User: The target is the polymerase nucleotidyl transferase domain-containing protein from Galliscardovia ingluviei, possibly just one domain of it.

Target sequence: MLSVQEIGDIAAPIARKVGVSELYLFGSQAKGTATSSSDIDFIYDFPENLSMSERAQNSRALRAKLREAFGTDVDMIRKTYLTEKKSDPMSELMRVAFVSDLNTYTVYRIV

Starting antibody Fv: VH: QVQLVQSGAEVKKPGASVKVSCKASGYSSTKLLISWVRQAPGQGLEWMGVITSLGSTLYAQKLQGRVTMTTDTSTSTAYMELRSLRSDDTAVYYCARITRRPTLVWGQGTTVTVSS VL: DIQMTQSPSSLSASVGDRVTITCRASEDIDDVLSWYQQKPGKAPKLLIYAADTLETGVPSRFSGSGSGTDFTLTISSLQPEDFATYYCQQLKGGLTFGQGTKLEIK

Modelled complex:
Amino acid sequence: MLSVQEIGDIAAPIARKVGVSELYLFGSQAKGTATSSSDIDFIYDFPENLSMSERAQNSRALRAKLREAFGTDVDMIRKTYLTEKKSDPMSELMRVAFVSDLNTYTVYRIV
Amino acid sequence: QVQLVQSGAEVKKPGASVKVSCKASGYSSTKLLISWVRQAPGQGLEWMGVITSLGSTLYAQKLQGRVTMTTDTSTSTAYMELRSLRSDDTAVYYCARITRRPTLVWGQGTTVTVSS
Amino acid sequence: DIQMTQSPSSLSASVGDRVTITCRASEDIDDVLSWYQQKPGKAPKLLIYAADTLETGVPSRFSGSGSGTDFTLTISSLQPEDFATYYCQQLKGGLTFGQGTKLEIK
Repeated sequence: MLSVQEIGDIAAPIARKVGVSELYLFGSQAKGTATSSSDIDFIYDFPENLSMSERAQNSRALRAKLREAFGTDVDMIRKTYLTEKKSDPMSELMRVAFVSDLNTYTVYRIV
Repeated sequence: QVQLVQSGAEVKKPGASVKVSCKASGYSSTKLLISWVRQAPGQGLEWMGVITSLGSTLYAQKLQGRVTMTTDTSTSTAYMELRSLRSDDTAVYYCARITRRPTLVWGQGTTVTVSS
Repeated sequence: DIQMTQSPSSLSASVGDRVTITCRASEDIDDVLSWYQQKPGKAPKLLIYAADTLETGVPSRFSGSGSGTDFTLTISSLQPEDFATYYCQQLKGGLTFGQGTKLEIK
């Protein structure tokens, strides 16, 4: 089982190479409740100057590289999801539930 | 990861109610963001509603007034109750966890048959 | 409401064939689209999420592509165990499924 520091040391260069401006670890790994079967949870963001197409492509690349590096699936949430209110009631209900859940976790900045 | 195990098949008469359970197991099982989906024989998937980890619900308009979704966090179990059953409520009822990706991870399904 | 339209509604193919199933959204859903496989009497199983990302344990003969409104699921070399119904689903705004594509093996 990897420490928060070890996760950060592996993830940081990957994130920087794909153009990530911010990366955070959260969830059971950040809480210290992770097991060997736990997913690794990240919040990430890109610089403002990337196009929608570039962000989508780089997000998929980031996910693929992190899955390979850790040998497990990863959960990745764009930082803008935390603040962008959705007009669709179901999407907003899901977003509010996630943000409320996130406030119960320790969040560690990696990049 | 998280697995969802649903309660067993039910046979009901028109006018009755049914309550299907969905137990989450695994290390993320204390967070229940659950959608319910049903599938009538030979038909596609029909969304029924969602319950959030905060206990807030949103139901499909067609089912508003007949459905109640609840959770019991102490047992990591979600429930869906459908009242005033009709024969066209015959379906397989699925619970599905909404992940942070987002994706759906499905339970095994519960067959509910409504017949006289 | 975002409508999801799958094409074709059914198809027959032989083992070893390359098959393609398409899904069209009524509005831009970015890449927030998943593909599911459902065999008779079983719950749907996740194959692909984020339009092109393979779920852990899914064979590499499955692939997805697309963004915006037009999406494709491809099976590069059809196997006997691939007969099933396939559904796309968007999670950008609400939860909307395509109507399904039944794949029959000759």

Advisor: All structures and changes in binding described here are predictions, not measurements.

User: Numbering each chain sequentially, with H: for heavy, L: for light and no prefix for the target, what about H:valine 50 to threonine with H:leucine 54 to valine?

Advisor: H:Val50 rests against Met90, and H:Leu54 against Ser100. The calculation disfavors this mutant. No reliable pose emerges, though added polarity beside methionine or a shorter reach toward Ser100 could be responsible.

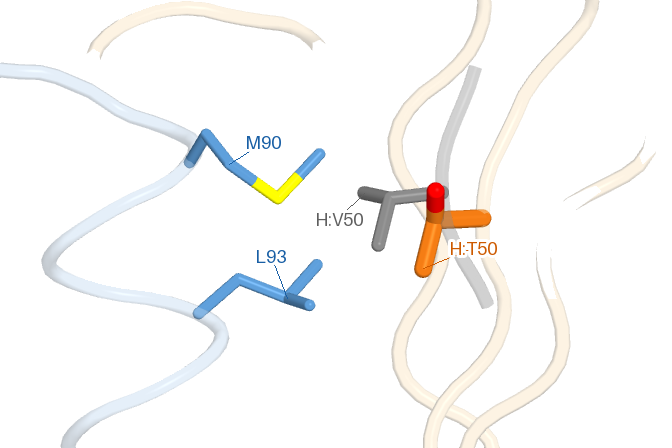
H:valine 50 to threonine near Met90 and Leu93, with the old side chain gray, the new one orange and target residues blue. Dashes in these pictures mark polar contacts in a single prediction; a bond that most other predictions lack is treated as absent in the text.

User: And H:isoleucine 98 to lysine with L:threonine 53 to serine?

Advisor: H:Ile98 packs against Met94, while L:Thr53 hydrogen-bonds to Arg63 and leans on it and Arg67. Together they give a predicted loss. The pose is uncertain, but a charge may sit poorly against nonpolar Met94.

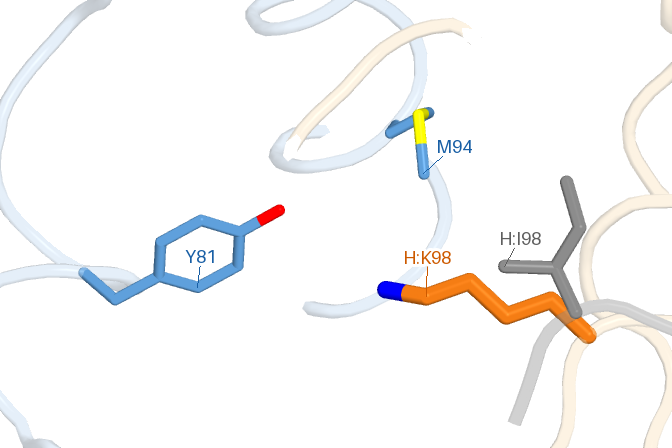
H:isoleucine 98 to lysine, with Tyr81 and Met94.

User: What does L:glycine 94 to arginine do?

Advisor: The glycine only grazes Met90. Arginine is disfavored. Its placement is unreliable; perhaps this loop lacks room for a long side chain.

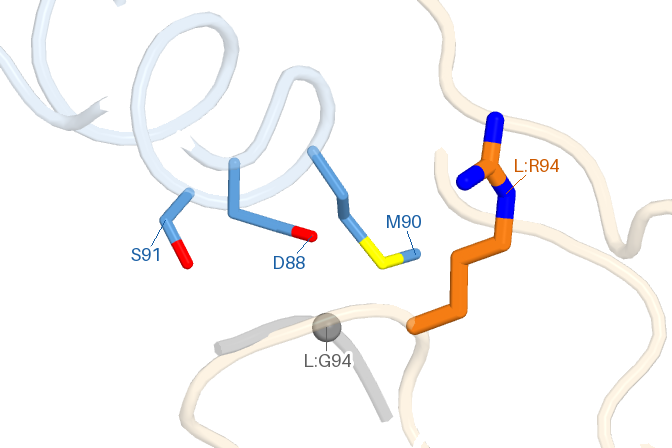
L:glycine 94 to arginine, overlaid on the working design's pose, with Asp88, Met90 and Ser91.

User: How about H:leucine 58 to asparagine with H:isoleucine 98 to arginine?

Advisor: H:Leu58 covers Pro89 and Met90, and H:Ile98 meets Met94. The result is a predicted loss, without a dependable pose. Both substitutions put polar groups against a hydrophobic patch, so either could be costly.

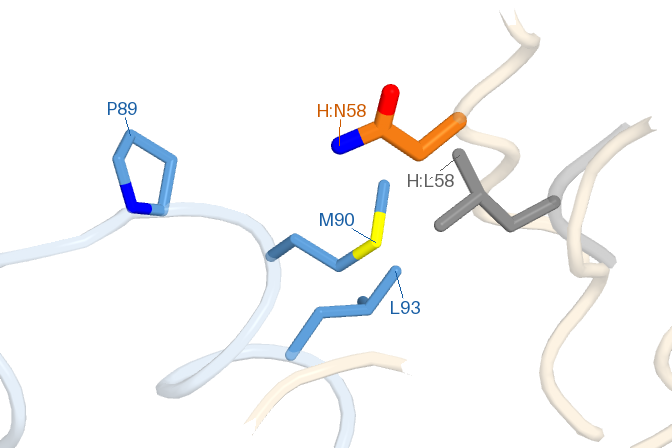
H:leucine 58 to asparagine, with Pro89, Met90 and Leu93.

User: What about L:tyrosine 49 to serine?

Advisor: This framework tyrosine lies against Arg63 and hydrogen-bonds to Asp73. The calculation strongly favors serine, and the mutant becomes the working design. Serine makes no lasting target contact, so the contacts do not explain the gain.

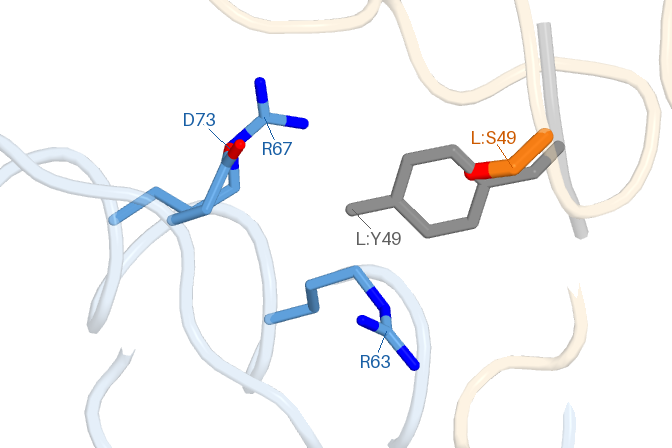
L:tyrosine 49 to serine, with Arg63, Arg67 and Asp73.

User: And H:threonine 57 to isoleucine, H:arginine 100 to glycine and L:glutamate 55 to aspartate?

Advisor: H:Thr57 brushes Leu93, and L:Glu55 sits near the like-charged Asp73. H:Arg100 packs against Phe26, Ile77 and Phe98 and forms salt bridges with Asp41 and Asp75. A large loss is predicted. No trustworthy pose results; removing the arginine's side chain is a plausible cause, though not isolated here.

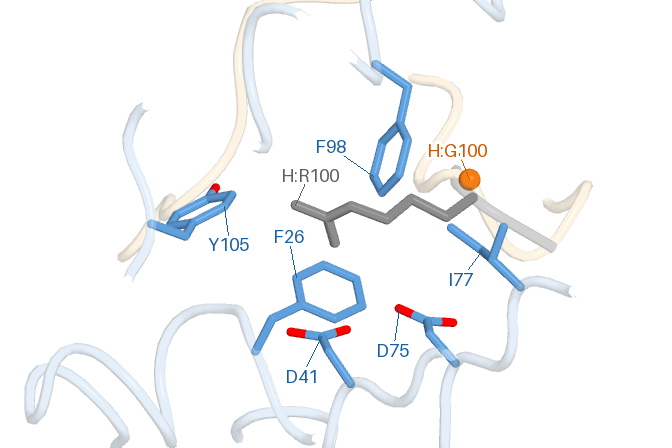
H:arginine 100 to glycine, overlaid on the working design's pose, with Phe26, Asp41, Asp75, Ile77, Phe98 and Tyr105.

User: What happens with L:glycine 93 to serine?

Advisor: The glycine scarcely reaches Asp88. Predicted binding is about unchanged, so the working design stands. Serine adds a hydrogen bond to Asp88, which may only repay the cost of displacing water.

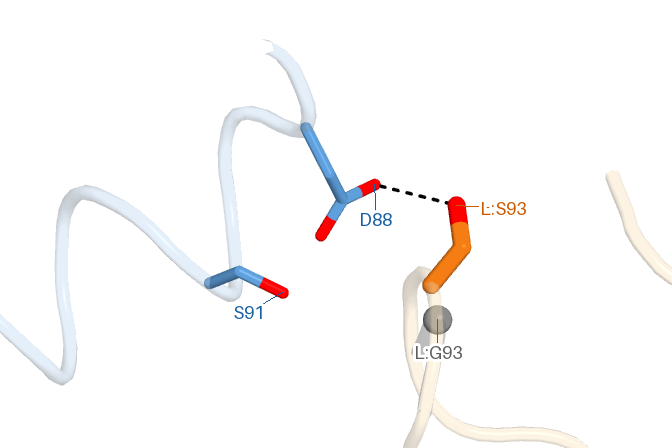
L:glycine 93 to serine, with Asp88 and Ser91.

User: How about H:valine 50 to isoleucine, H:arginine 100 to methionine and L:lysine 92 to asparagine?

Advisor: H:Val50 touches Met90, H:Arg100 spans its hydrophobic and acidic partners, and L:Lys92 makes a backbone hydrogen bond to Ser91. The calculation is indifferent, and nothing is kept. H:Ile50 retains Met90, while L:Asn92 only skims Tyr81 and Ser91. H:Met100 packs against Ile77, Phe98, Asp101 and Leu102, and H:Leu33 gains Phe98. This packing may offset the lost salt bridges.

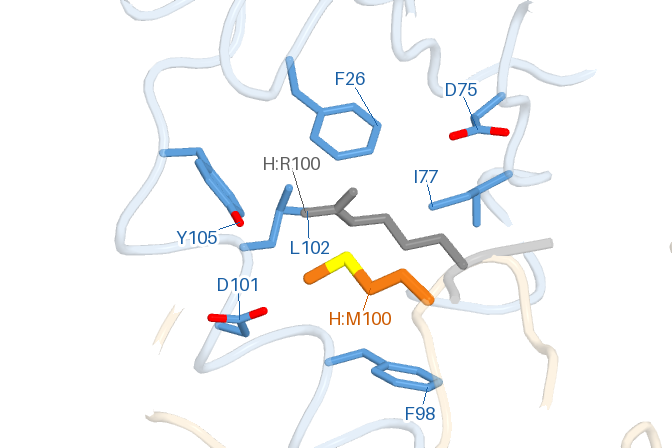
H:arginine 100 to methionine, with Phe26, Asp75, Ile77, Phe98, Asp101, Leu102 and Tyr105.

User: And H:proline 102 to phenylalanine?

Advisor: The proline lightly touches Met94. The prediction hardly moves, so proline stays. The new ring packs against Tyr81 and Met94, and H:Leu33 meets Phe98, but losing proline's rigidity may cancel any benefit.

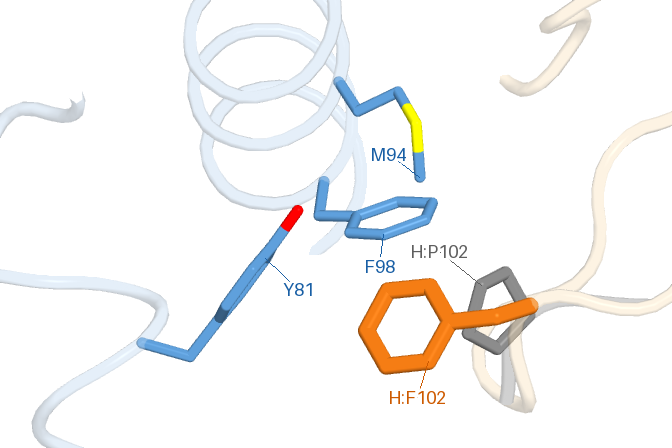
H:proline 102 to phenylalanine, with Tyr81, Met94 and Phe98.

User: What about H:tyrosine 27 to lysine, H:serine 53 to aspartate and L:threonine 56 to tyrosine?

Advisor: Neither heavy-chain residue has a steady target contact, while L:Thr56 hydrogen-bonds to Arg67 and Asp73. This mutant is a predicted gain, and all three substitutions enter the working design. L:Tyr56 lies against Arg67, Thr72 and Asp73 and hydrogen-bonds to the Gly71 backbone. H:Leu33 picks up Ala97 and Phe98, although H:Arg101 nears the like-charged Arg67. The tyrosine's broader coverage may help, but the other substitutions, still out of contact, could act indirectly.

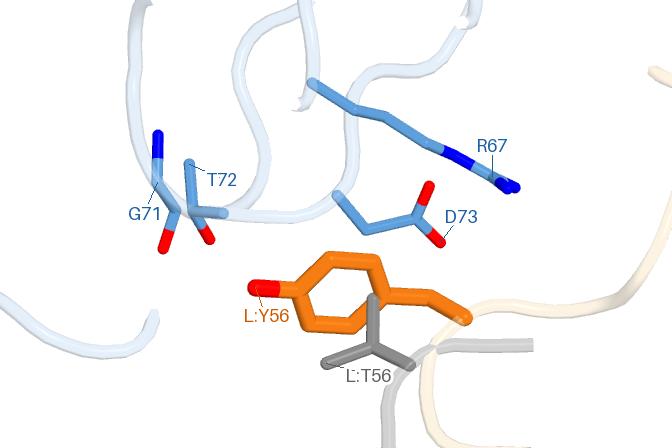
L:threonine 56 to tyrosine, with Arg67, Gly71, Thr72 and Asp73.

User: How do H:valine 50 to asparagine and H:threonine 52 to isoleucine fare?

Advisor: H:Val50 now contacts Met90 and Leu93, and H:Thr52 contacts Leu93 and Ala97. The pair is heavily disfavored by the calculation. Both lose Leu93: asparagine keeps Met90, while isoleucine just grazes Ala97. H:Pro102 shifts from Met94 to Tyr81, and L:Thr53 packs against Arg63. A poorer fit along the hydrophobic helix probably explains the loss.

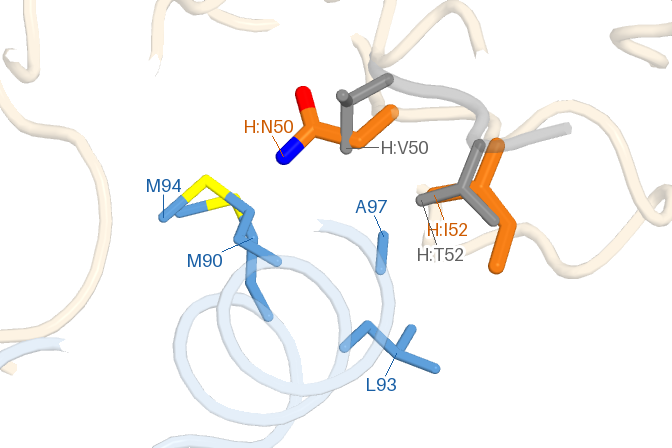
H:threonine 52 to isoleucine and H:valine 50 to asparagine, with Met90, Leu93, Met94 and Ala97.

User: And L:serine 49 to tyrosine with L:glycine 93 to serine?

Advisor: L:Ser49 has no stable contact, and L:Gly93 is just within reach of Asp88. The calculation favors the pair, and both join the working design. L:Ser93 hydrogen-bonds to Asp88. The restored tyrosine packs against Arg63 and now hydrogen-bonds to Arg67 rather than Asp73. Since removing it was favored earlier and L:Ser93 alone was neutral, context seems to matter, perhaps through nearby L:Tyr56.

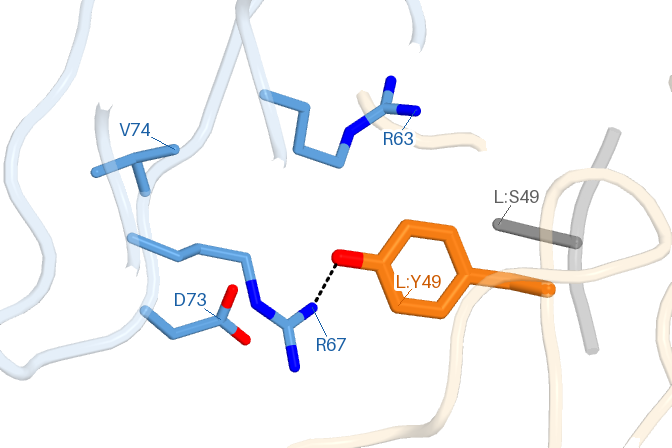
L:serine 49 to tyrosine, with Arg63, Arg67, Asp73 and Val74.

User: What about H:leucine 58 to serine with H:arginine 100 to leucine?

Advisor: H:Leu58 covers Pro89 and Met90. H:Arg100 packs against Phe26 and Phe98, with salt bridges to Asp41 and Asp101. The predicted loss is large. Serine gives up Pro89, and leucine keeps the aromatic contacts without the salt bridges. L:Thr53 packs against Arg63, but H:Val50 loses Leu93, H:Pro102 loses Met94 and L:Leu91 loses Met90. Both charge pairing and packing appear to suffer.

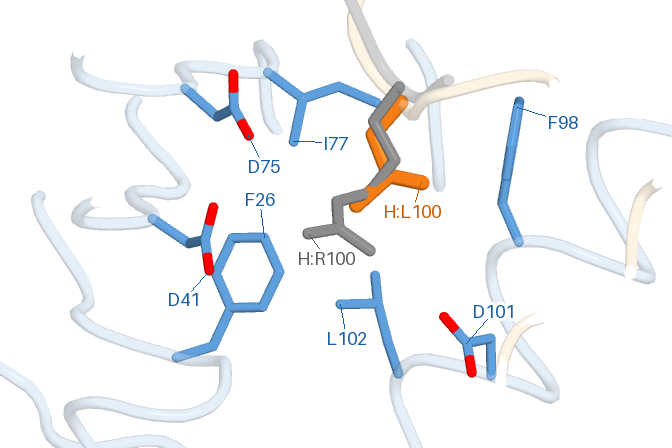
H:arginine 100 to leucine, with Phe26, Asp41, Asp75, Ile77, Phe98, Asp101 and Leu102.

User: How about H:serine 29 to phenylalanine, H:lysine 31 to arginine and H:proline 102 to phenylalanine?

Advisor: H:Ser29 makes no steady contact, H:Lys31 skims Ser100, Asp101 and Thr104, and H:Pro102 rests on Met94. This combination is disfavored. H:Phe29 stays unengaged, H:Arg31 packs against Asp101, and H:Phe102 adds Tyr81. Meanwhile H:Ser56 loses Leu93 and L:Leu91 loses Met90, suggesting that the added bulk unsettles neighboring packing.

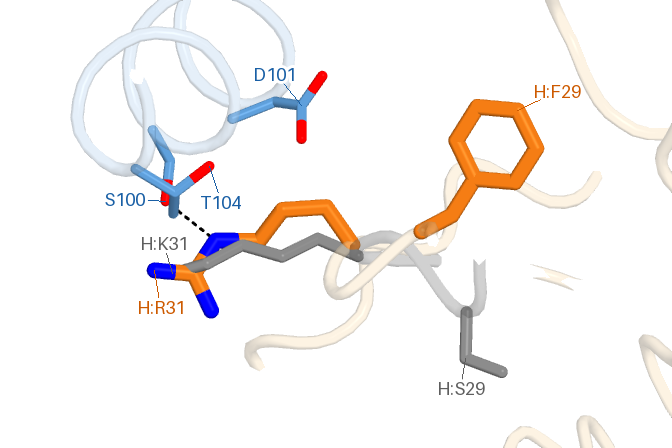
H:lysine 31 to arginine and H:serine 29 to phenylalanine, with Ser100, Asp101 and Thr104.

User: And H:serine 29 to phenylalanine with L:threonine 53 to valine?

Advisor: H:Ser29 is out of steady contact, and L:Thr53 only brushes Arg63 and Arg67. A large predicted loss follows. Phenylalanine grazes Tyr105 and valine packs against Arg63, contacts that leave so large a drop unexplained.

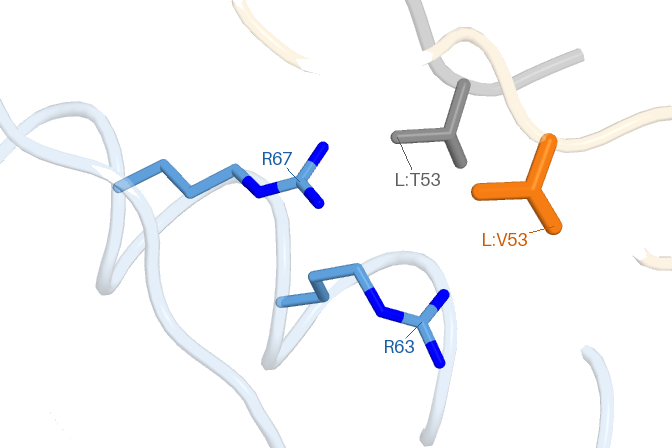
L:threonine 53 to valine, with Arg63 and Arg67.

User: What does H:arginine 100 to leucine do alone?

Advisor: The arginine lies against Phe26 and Phe98 and pairs with Asp41 and Asp101. Leucine is strongly disfavored by the calculation. It packs against Phe26, Ile77 and Phe98 but cannot form salt bridges, which probably matters. Methionine was tolerated alongside other substitutions in an earlier design, so length and flexibility may count too.

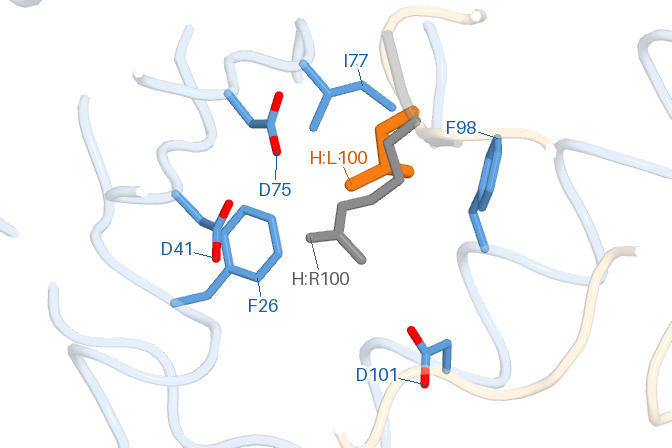
H:arginine 100 to leucine, with Phe26, Asp41, Asp75, Ile77, Phe98 and Asp101.

User: Which design is best overall, and what does this target want?

Advisor: The best is the current working design, a large predicted gain over the start with a confidently modelled interface. It carries H:Lys27, H:Asp53, L:Tyr56 and L:Ser93, with L:Tyr49 restored.

Final sequence: VH: QVQLVQSGAEVKKPGASVKVSCKASGKSSTKLLISWVRQAPGQGLEWMGVITDLGSTLYAQKLQGRVTMTTDTSTSTAYMELRSLRSDDTAVYYCARITRRPTLVWGQGTTVTVSS VL: DIQMTQSPSSLSASVGDRVTITCRASEDIDDVLSWYQQKPGKAPKLLIYAADTLEYGVPSRFSGSGSGTDFTLTISSLQPEDFATYYCQQLKSGLTFGQGTKLEIK

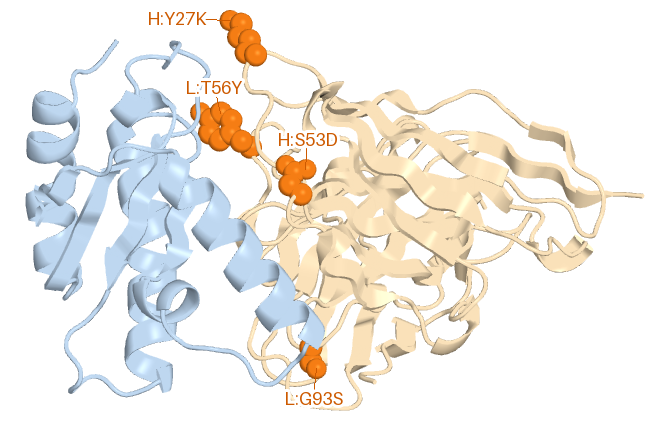
The whole final complex, with the target pale blue, the binder pale orange and side chains that differ from the start as orange spheres.

The predictions favor a largely nonpolar surface over the target's helix from Pro89 to Phe98, supplied by H:Leu33, H:Val50, H:Thr52, H:Leu58, H:Ile98, H:Pro102, L:Leu91 and L:Leu95. At H:100 they favor arginine, whose long chain packs against Phe26 and Phe98 while its tip reaches aspartates. H:Arg101 pairs with Asp39, Asp73 and Asp75, and L:Asp31 with Arg60.

Around Arg63 to Asp73, the favored design uses tyrosines at L:49 and L:56 to combine packing with hydrogen bonding, though L:Tyr49 depends on context. Near Asp88, it has a small hydrogen-bonding serine at L:93 and glycine at L:94.

The clearest substitutions to avoid are leucine at H:100 and arginine at L:94, each disfavored alone. Polar replacements at H:50, H:58 or H:98, phenylalanine at H:29 and replacements of L:Thr53 also accompany predicted losses, but only in combinations, so their individual costs remain uncertain.